# Designing a minibinder against acetolactate synthase

The target is acetolactate synthase from Roseobacteraceae.

Target sequence: MAAQELQPISVPSGLEIALADVMLEEEAGIARFRFVSPALSGEDGLTFAEVADDLMWLCQGLVRPALEQQAWTSAQVVLSVSDQPTEFGIYDPNVVQYFQPFRLDGDECRWEDL

Starting binder: MKTIIERLLEEFQPELEKLLRESDDPKAGLKTVVKKILKRAGGSLSPDEVIEFKLQIKRRFEERMKELNQ

Structure prediction before any mutation:
């Protein structure tokens, strides 16, 4: 019954980012955290590197602790942020979206080099 | 029925095995092969599927490397 509205989070770049969806795929061993930030497509948009740093900050400060609380054991985590809500597995050319995979290693997130 | 990702992984599997047995630098070789496959087939994949393909092929590579180095 209670409406669970996603709370915006202020990240280091100054964006407001909200968690829109969590997909815990136990058989695939992948945890996906899908974020939305309408400002991502703004005229003074951030570089990919600045967004990647925000996602590392979110992984370390939000995602990893949440997965630990859930006793999640797989190491692979994929964070994404888009300028509007997206459906997993669907391509929309009008959406700006960035992905950053991480690997959980103890109490830290490490960059996944793809 | 097989997904497009499963089909790509199966198509790549023989090249993965060759890479692991014959390449002087298997990690660099993997990146080259992945780039080649995505250049050919990436237009058929959503962004989520591109990321998933890269993760799955890297996982297969790492698992086989671990098995061969035991």
């Amino acid at each position: 019954m209670a409406a669970q509205e996603l709370q915006p989070i202020s990240v280091p770049s100054g964006l407001e980012i909200a968690l829109a969806d969590v997909m815990l795929e136990e058989e695939a061993g992948i945890a996906r955290f899908r974020f939305v930030s309408p400002a991502l497509s703004g005229e003074d948009g951030l570089t990919f590197a600045e967004v990647a740093d925000d996602l590392m900050w979110l992984c370390q400060g939000l995602v990893r602790p949440a997965l630990e609380q859930q006793a999640w054991t797989s190491a692979q985590v994929v964070l994404s942020v888009s300028d509007q809500p997206t459906e997993f597995g669907i391509y929309d050319p009008n959406v700006v979206q960035y992905f950053q995979p991480f690997r959980l290693d103890g109490d830290e997130c490490r960059w996944e080099d793809l | 029925m097989k997904t497009i990702i499963e089909r790509l992984l199966e198509e790549f599997q023989p090249e993965l095995e060759k890479l692991l047995r014959e390449s002087d630098d298997p990690k660099a070789g993997l990146k080259t092969v992945v780039k080649k496959i995505l250049k050919r087939a990436g237009g058929s994949l959503s962004p989520d599927e591109v990321i998933e393909f890269k993760l799955q092929i890297k996982r297969r590579f790492e698992e086989r490397m671990k098995e061969l180095n035991q």

Every structure and outcome here comes from computation rather than measurement.

1. Problem: Does p.Asp48Glu, in the binder's third helix, compromise predicted binding relative to the starting baseline? Solution: No, it roughly matches it, and Asp48 stays. Both acids form a salt bridge with target Arg34, pack against Phe88 and Phe99, and hydrogen-bond to the Gly89 backbone. The longer glutamate also reaches target Arg32, but binder Pro47 and Ile51 lose some packing, so gains and losses may cancel.

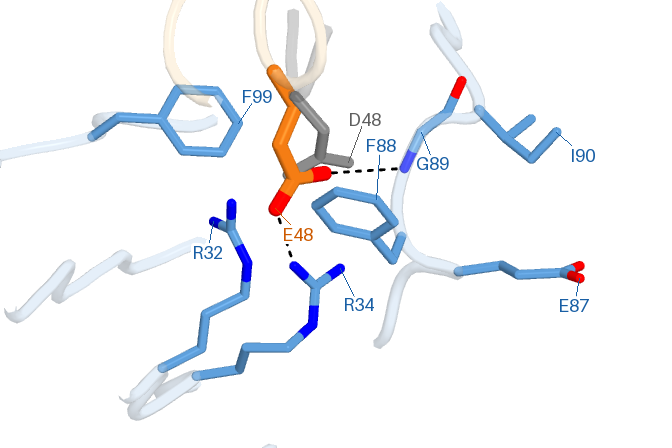
The p.Asp48Glu site, with the old side chain gray, the new one orange, and target residues including Arg32, Arg34 and Phe88 blue. These views use one predicted model apiece and draw its polar contacts as dashes; only those that persist from model to model count as bonds in the text.

2. Problem: Would p.Lys54Met, in helix 3, hurt how this binder sticks to the target? Solution: Yes, it is predicted to hurt, so Lys54 stays. Lysine rests against target Leu114, whereas methionine meets target Val22 with the binder in a different pose. Removing the charge may favor a competing placement.

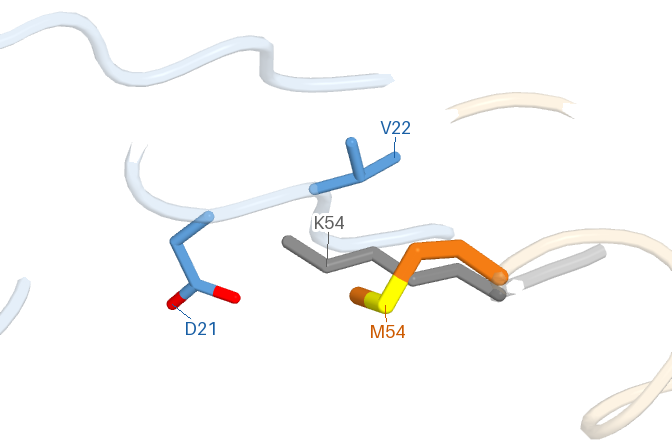
The p.Lys54Met site with target Asp21 and Val22, the old binder laid onto the new pose.

3. Problem: Is p.Ser46Ile, in the loop before helix 3, a gain, a loss or a wash? Solution: A predicted loss, and the baseline stands. Serine lies against target Gly89 and Ile90 and hydrogen-bonds to the Gly89 backbone. Isoleucine extends the packing to target Tyr91 but loses that bond. Its branched bulk may fit poorly so close to the target's loop.

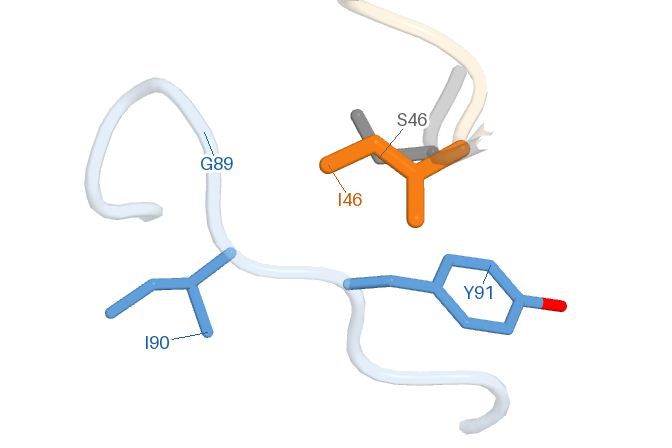
The p.Ser46Ile site with target Gly89, Ile90 and Tyr91.

4. Problem: Does p.Lys31His, in helix 2, compromise predicted binding? Solution: No, it comes out about level, and Lys31 stays. A salt bridge to target Asp113 gives way to a glancing contact with Leu114, which suggests that this bridge contributes little.

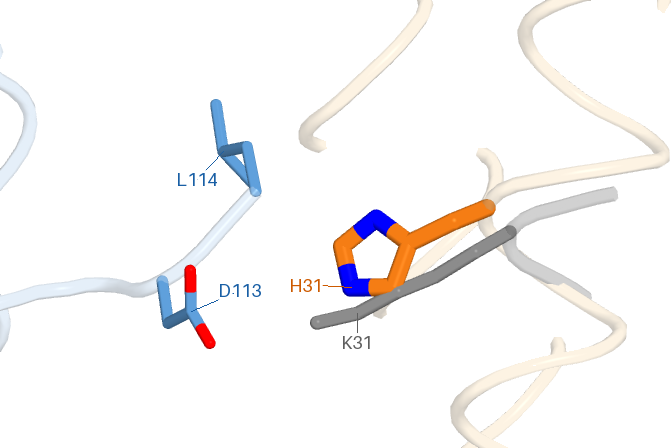
The p.Lys31His site with target Asp113 and Leu114.

5. Problem: Would p.Lys58Tyr, in helix 3, weaken the binder's hold? Solution: Yes, it is expected to, and the mutation is dropped. Lysine pairs with target Glu112 and hydrogen-bonds to the Asp113 backbone. With tyrosine, the binder cannot be placed reliably. A neutral ring probably cannot replace a flexible positive group beside these acidic residues.

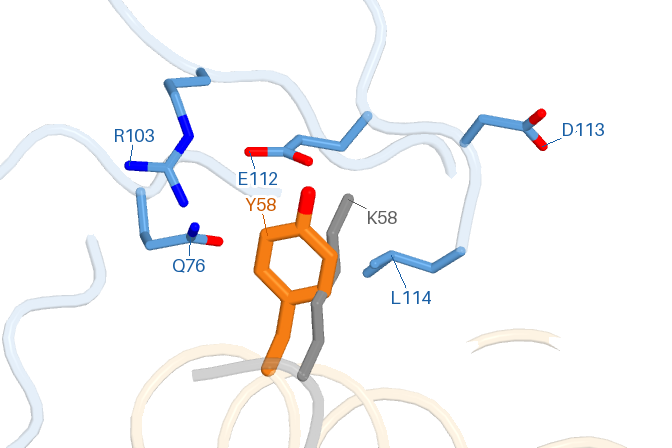
The p.Lys58Tyr site with target Arg103, Glu112 and Asp113.

6. Problem: A quick check on p.Pro47Phe, at the start of helix 3: gain, loss or wash? Solution: A large predicted loss, so Pro47 stays. Proline nestles against target Tyr91 and Phe99, while the variant has no dependable binding position. Phenylalanine may be too large here, and proline's rigidity may also help set the start of the helix.

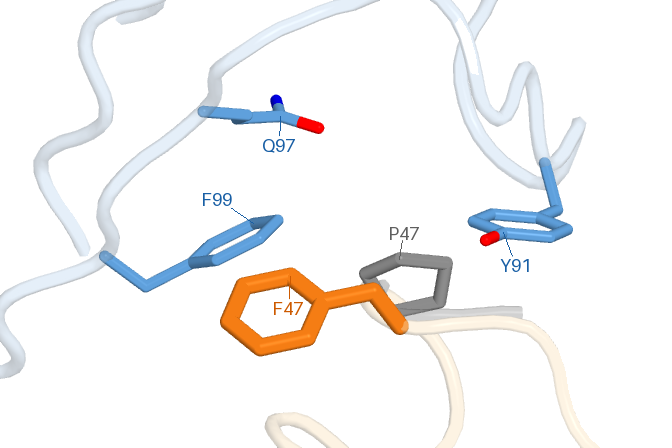
The p.Pro47Phe variant laid onto the baseline pose, with target Tyr91, Gln97 and Phe99.

7. Problem: Does p.Ser46Asn, in the binder's loop, compromise predicted binding? Solution: Yes, severely, and Ser46 stays. Serine's contacts with target Gly89 and Ile90 give way to an uncertain pose. Asparagine can also form hydrogen bonds, so polarity alone seems insufficient, and serine's small size may matter more.

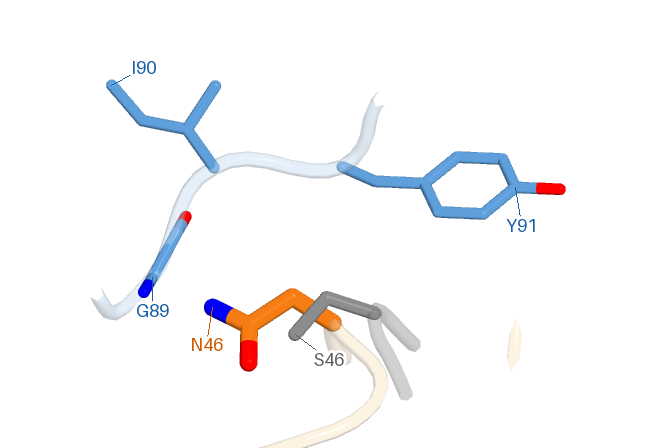
The p.Ser46Asn site with target Gly89, Ile90 and Tyr91.

8. Problem: Would p.Pro47Trp, at the start of helix 3, hurt how the binder sticks? Solution: Yes, it is predicted to hurt badly, and the baseline stands. Proline fits against target Tyr91 and Phe99, but tryptophan yields no convincing arrangement. As with phenylalanine, aromatic neighbors apparently do not guarantee room for another large ring.

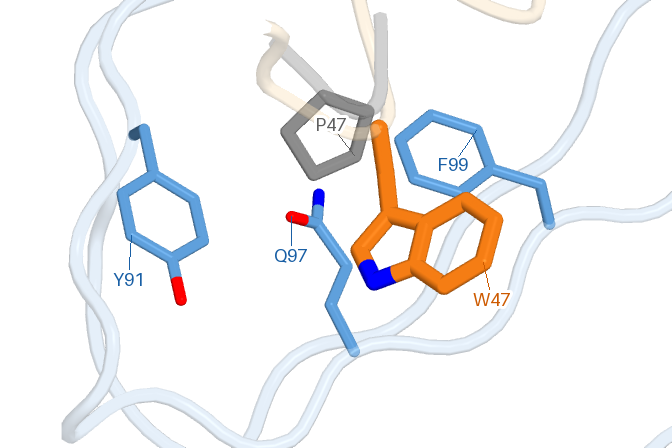
The p.Pro47Trp site with target Tyr91, Gln97 and Phe99.

9. Problem: Is p.Glu52Ser, in helix 3, a gain, a loss or a wash? Solution: A predicted gain, and it becomes the baseline. The salt bridge to target Arg32 becomes a hydrogen bond, while binder Arg59 and the backbone of binder Leu55 gain hydrogen bonds to target Gln76. A small neutral side chain may let the helix settle better while still engaging the arginine.

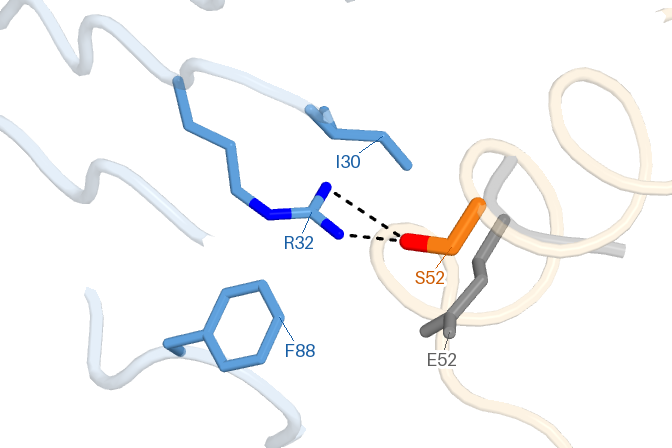
The p.Glu52Ser site with target Ile30, Arg32 and Phe88.

10. Problem: Does p.Ser46Tyr, in the binder's loop, compromise predicted binding relative to the new baseline? Solution: Yes, it does, so Ser46 stays. Serine here touches target Gly89, whereas tyrosine leans on target Tyr91, and binder Arg59 loses its bond to target Gln76. Isoleucine, asparagine and tyrosine together suggest that space is limited.

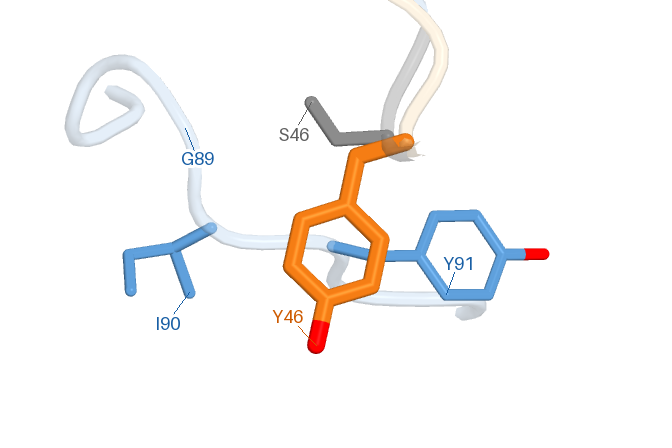
The p.Ser46Tyr site with target Gly89, Ile90 and Tyr91.

11. Problem: Would p.Leu55Gln, midway along helix 3, loosen the binder's grip? Solution: Yes, the predicted damage is large, and Leu55 stays. Leucine sits among target Ile30, Gln76, Pro101, Glu112 and Leu114, while glutamine leaves the binder's placement in doubt. Burying a polar amide in this substantially nonpolar patch is probably costly.

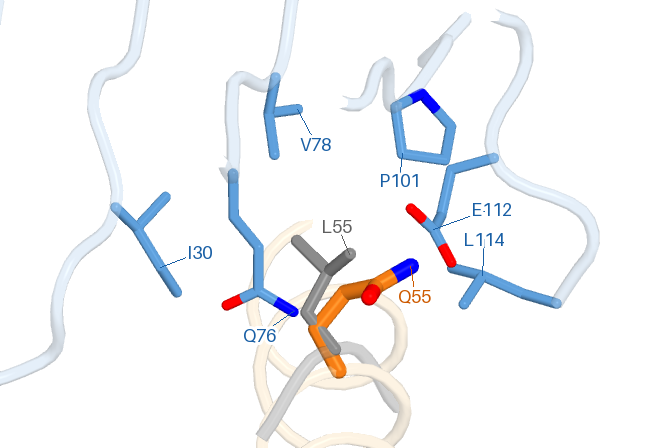
The p.Leu55Gln variant laid onto the baseline pose, with target Ile30, Gln76, Pro101 and Leu114.

12. Problem: A quick check on p.Ile51Leu, in helix 3: gain, loss or wash? Solution: A predicted gain, carried forward with Ser52. Leucine keeps isoleucine's contacts with target Val78 and Phe99 and adds Pro101. Binder Glu49 and Gln56 now touch target Gly89 and Ala28, respectively, although binder Arg59 loses its bond to target Gln76. Branching farther from the backbone seems to suit this hydrophobic strand surface.

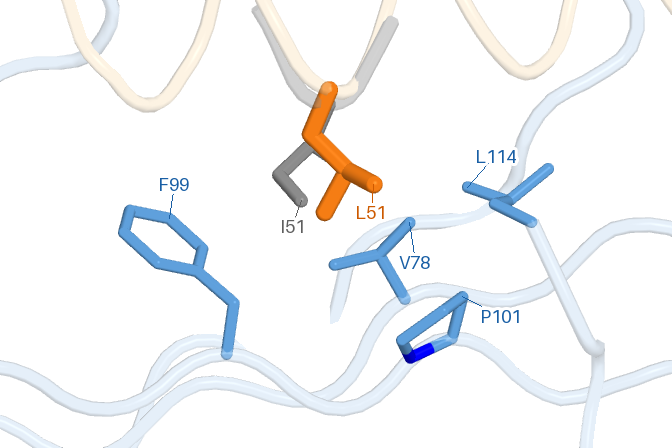
The p.Ile51Leu site with target Val78, Phe99 and Pro101.

13. Problem: Does p.Glu62Met, late in helix 3, compromise predicted binding? Solution: Yes, greatly, so Glu62 stays. Glutamate forms a salt bridge with target Arg103 despite lying near target Glu112, whereas methionine makes no lasting contact. Some like-charge pairings disappear too, including binder Lys58 with target Arg103, but that relief apparently cannot repay the lost bridge.

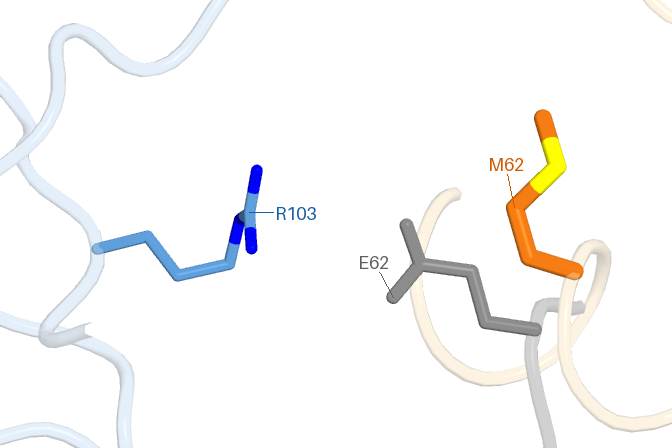
The p.Glu62Met site with target Arg103.

14. Problem: Would p.Leu55Ala, midway along helix 3, hurt how the binder sticks? Solution: Yes, it is expected to hurt a great deal, and the baseline stands. Leucine spans the patch around target Ile30, Pro101 and Leu114, and with alanine no trustworthy pose emerges. Taken with glutamine, this suggests that the position needs both bulk and nonpolar character.

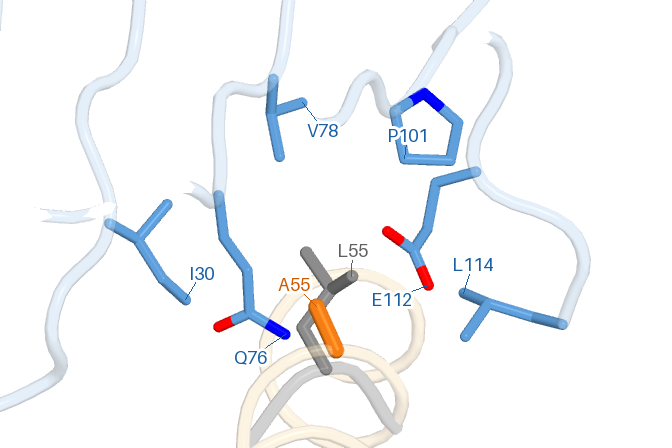
The p.Leu55Ala variant laid onto the baseline pose, with target Ile30, Gln76, Pro101 and Leu114.

15. Problem: Is p.Ile57Ala, in helix 3, a gain, a loss or a wash? Solution: A predicted gain, and it joins Leu51 and Ser52 in the baseline. Neither side chain consistently touches the target, although neighboring binder Lys58 gains packing against target Leu114. The contacts do not clearly explain the result, and the effect may be indirect.

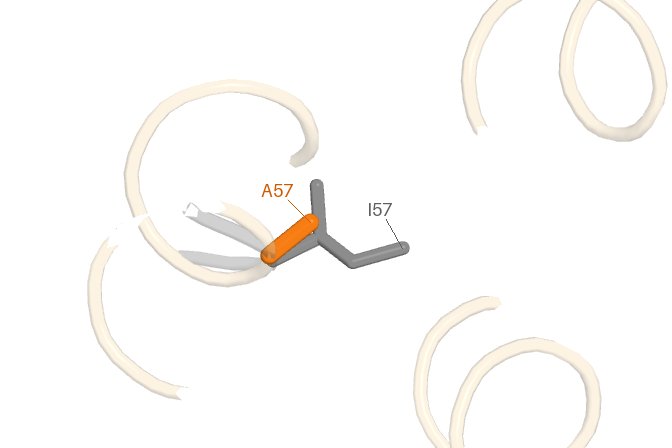
The p.Ile57Ala site, with no target residue near enough to draw.

16. Problem: Does p.Ser52Asp, in helix 3, compromise predicted binding? Solution: Yes, it does, and Ser52 stays. Aspartate turns the hydrogen bond with target Arg32 into a salt bridge, but brings negative charge near target Glu25. Both acids trail serine here, so a charge may cost more than its bridge returns.

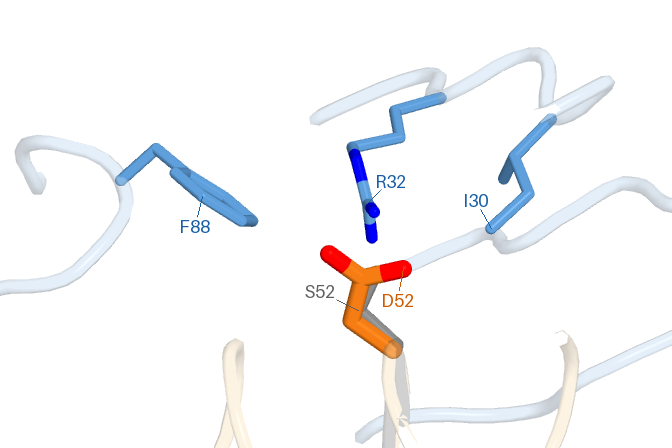
The p.Ser52Asp site with target Ile30, Arg32 and Phe88.

17. Problem: Would p.Asp48Glu, early in helix 3, weaken the current baseline's hold? Solution: No, it is predicted to have no real effect, and Asp48 stays. Either acid engages target Arg34, Phe88, Phe99 and the Gly89 backbone, though with glutamate binder Pro47 again loses contact with target Phe99. The site seems to tolerate both lengths.

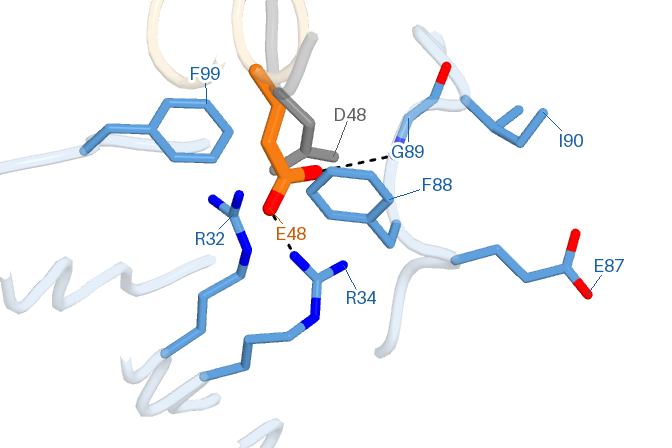
The p.Asp48Glu site with target Arg34, Phe88, Gly89 and Phe99.

The best design carries p.Ile51Leu/p.Glu52Ser/p.Ile57Ala. It ranks far above the start in the predictions, and its interface is modelled with confidence.

Final binder: MKTIIERLLEEFQPELEKLLRESDDPKAGLKTVVKKILKRAGGSLSPDEVLSFKLQAKRRFEERMKELNQ

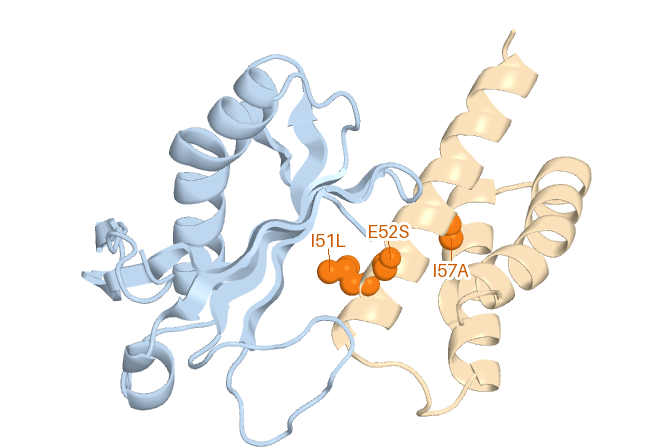
The whole final complex, with the target pale blue, the binder pale orange, and side chains that differ from the start as orange spheres.

Against this target, the predictions favor an interface carried by helix 3 and its preceding loop. At the center they favor leucine at binder positions 51 and 55, covering target Ile30, Val78, Phe99, Pro101 and Leu114. At one end, compact binder residues Ser46 and Pro47 fit against the target loop from Gly89 to Tyr91, and either acid at position 48 pairs with target Arg34. At the other end, binder Lys58 and Glu62 complement target Glu112 and Arg103. Along the helix, the preferred residues are a small neutral serine at 52, lysine at 54 and alanine at 57, which makes no steady contact itself.

The predictions argue against larger side chains at binder positions 46 and 47, an acid at 52, a polar or very small residue at 55, and the neutral replacements tried at 54, 58 and 62.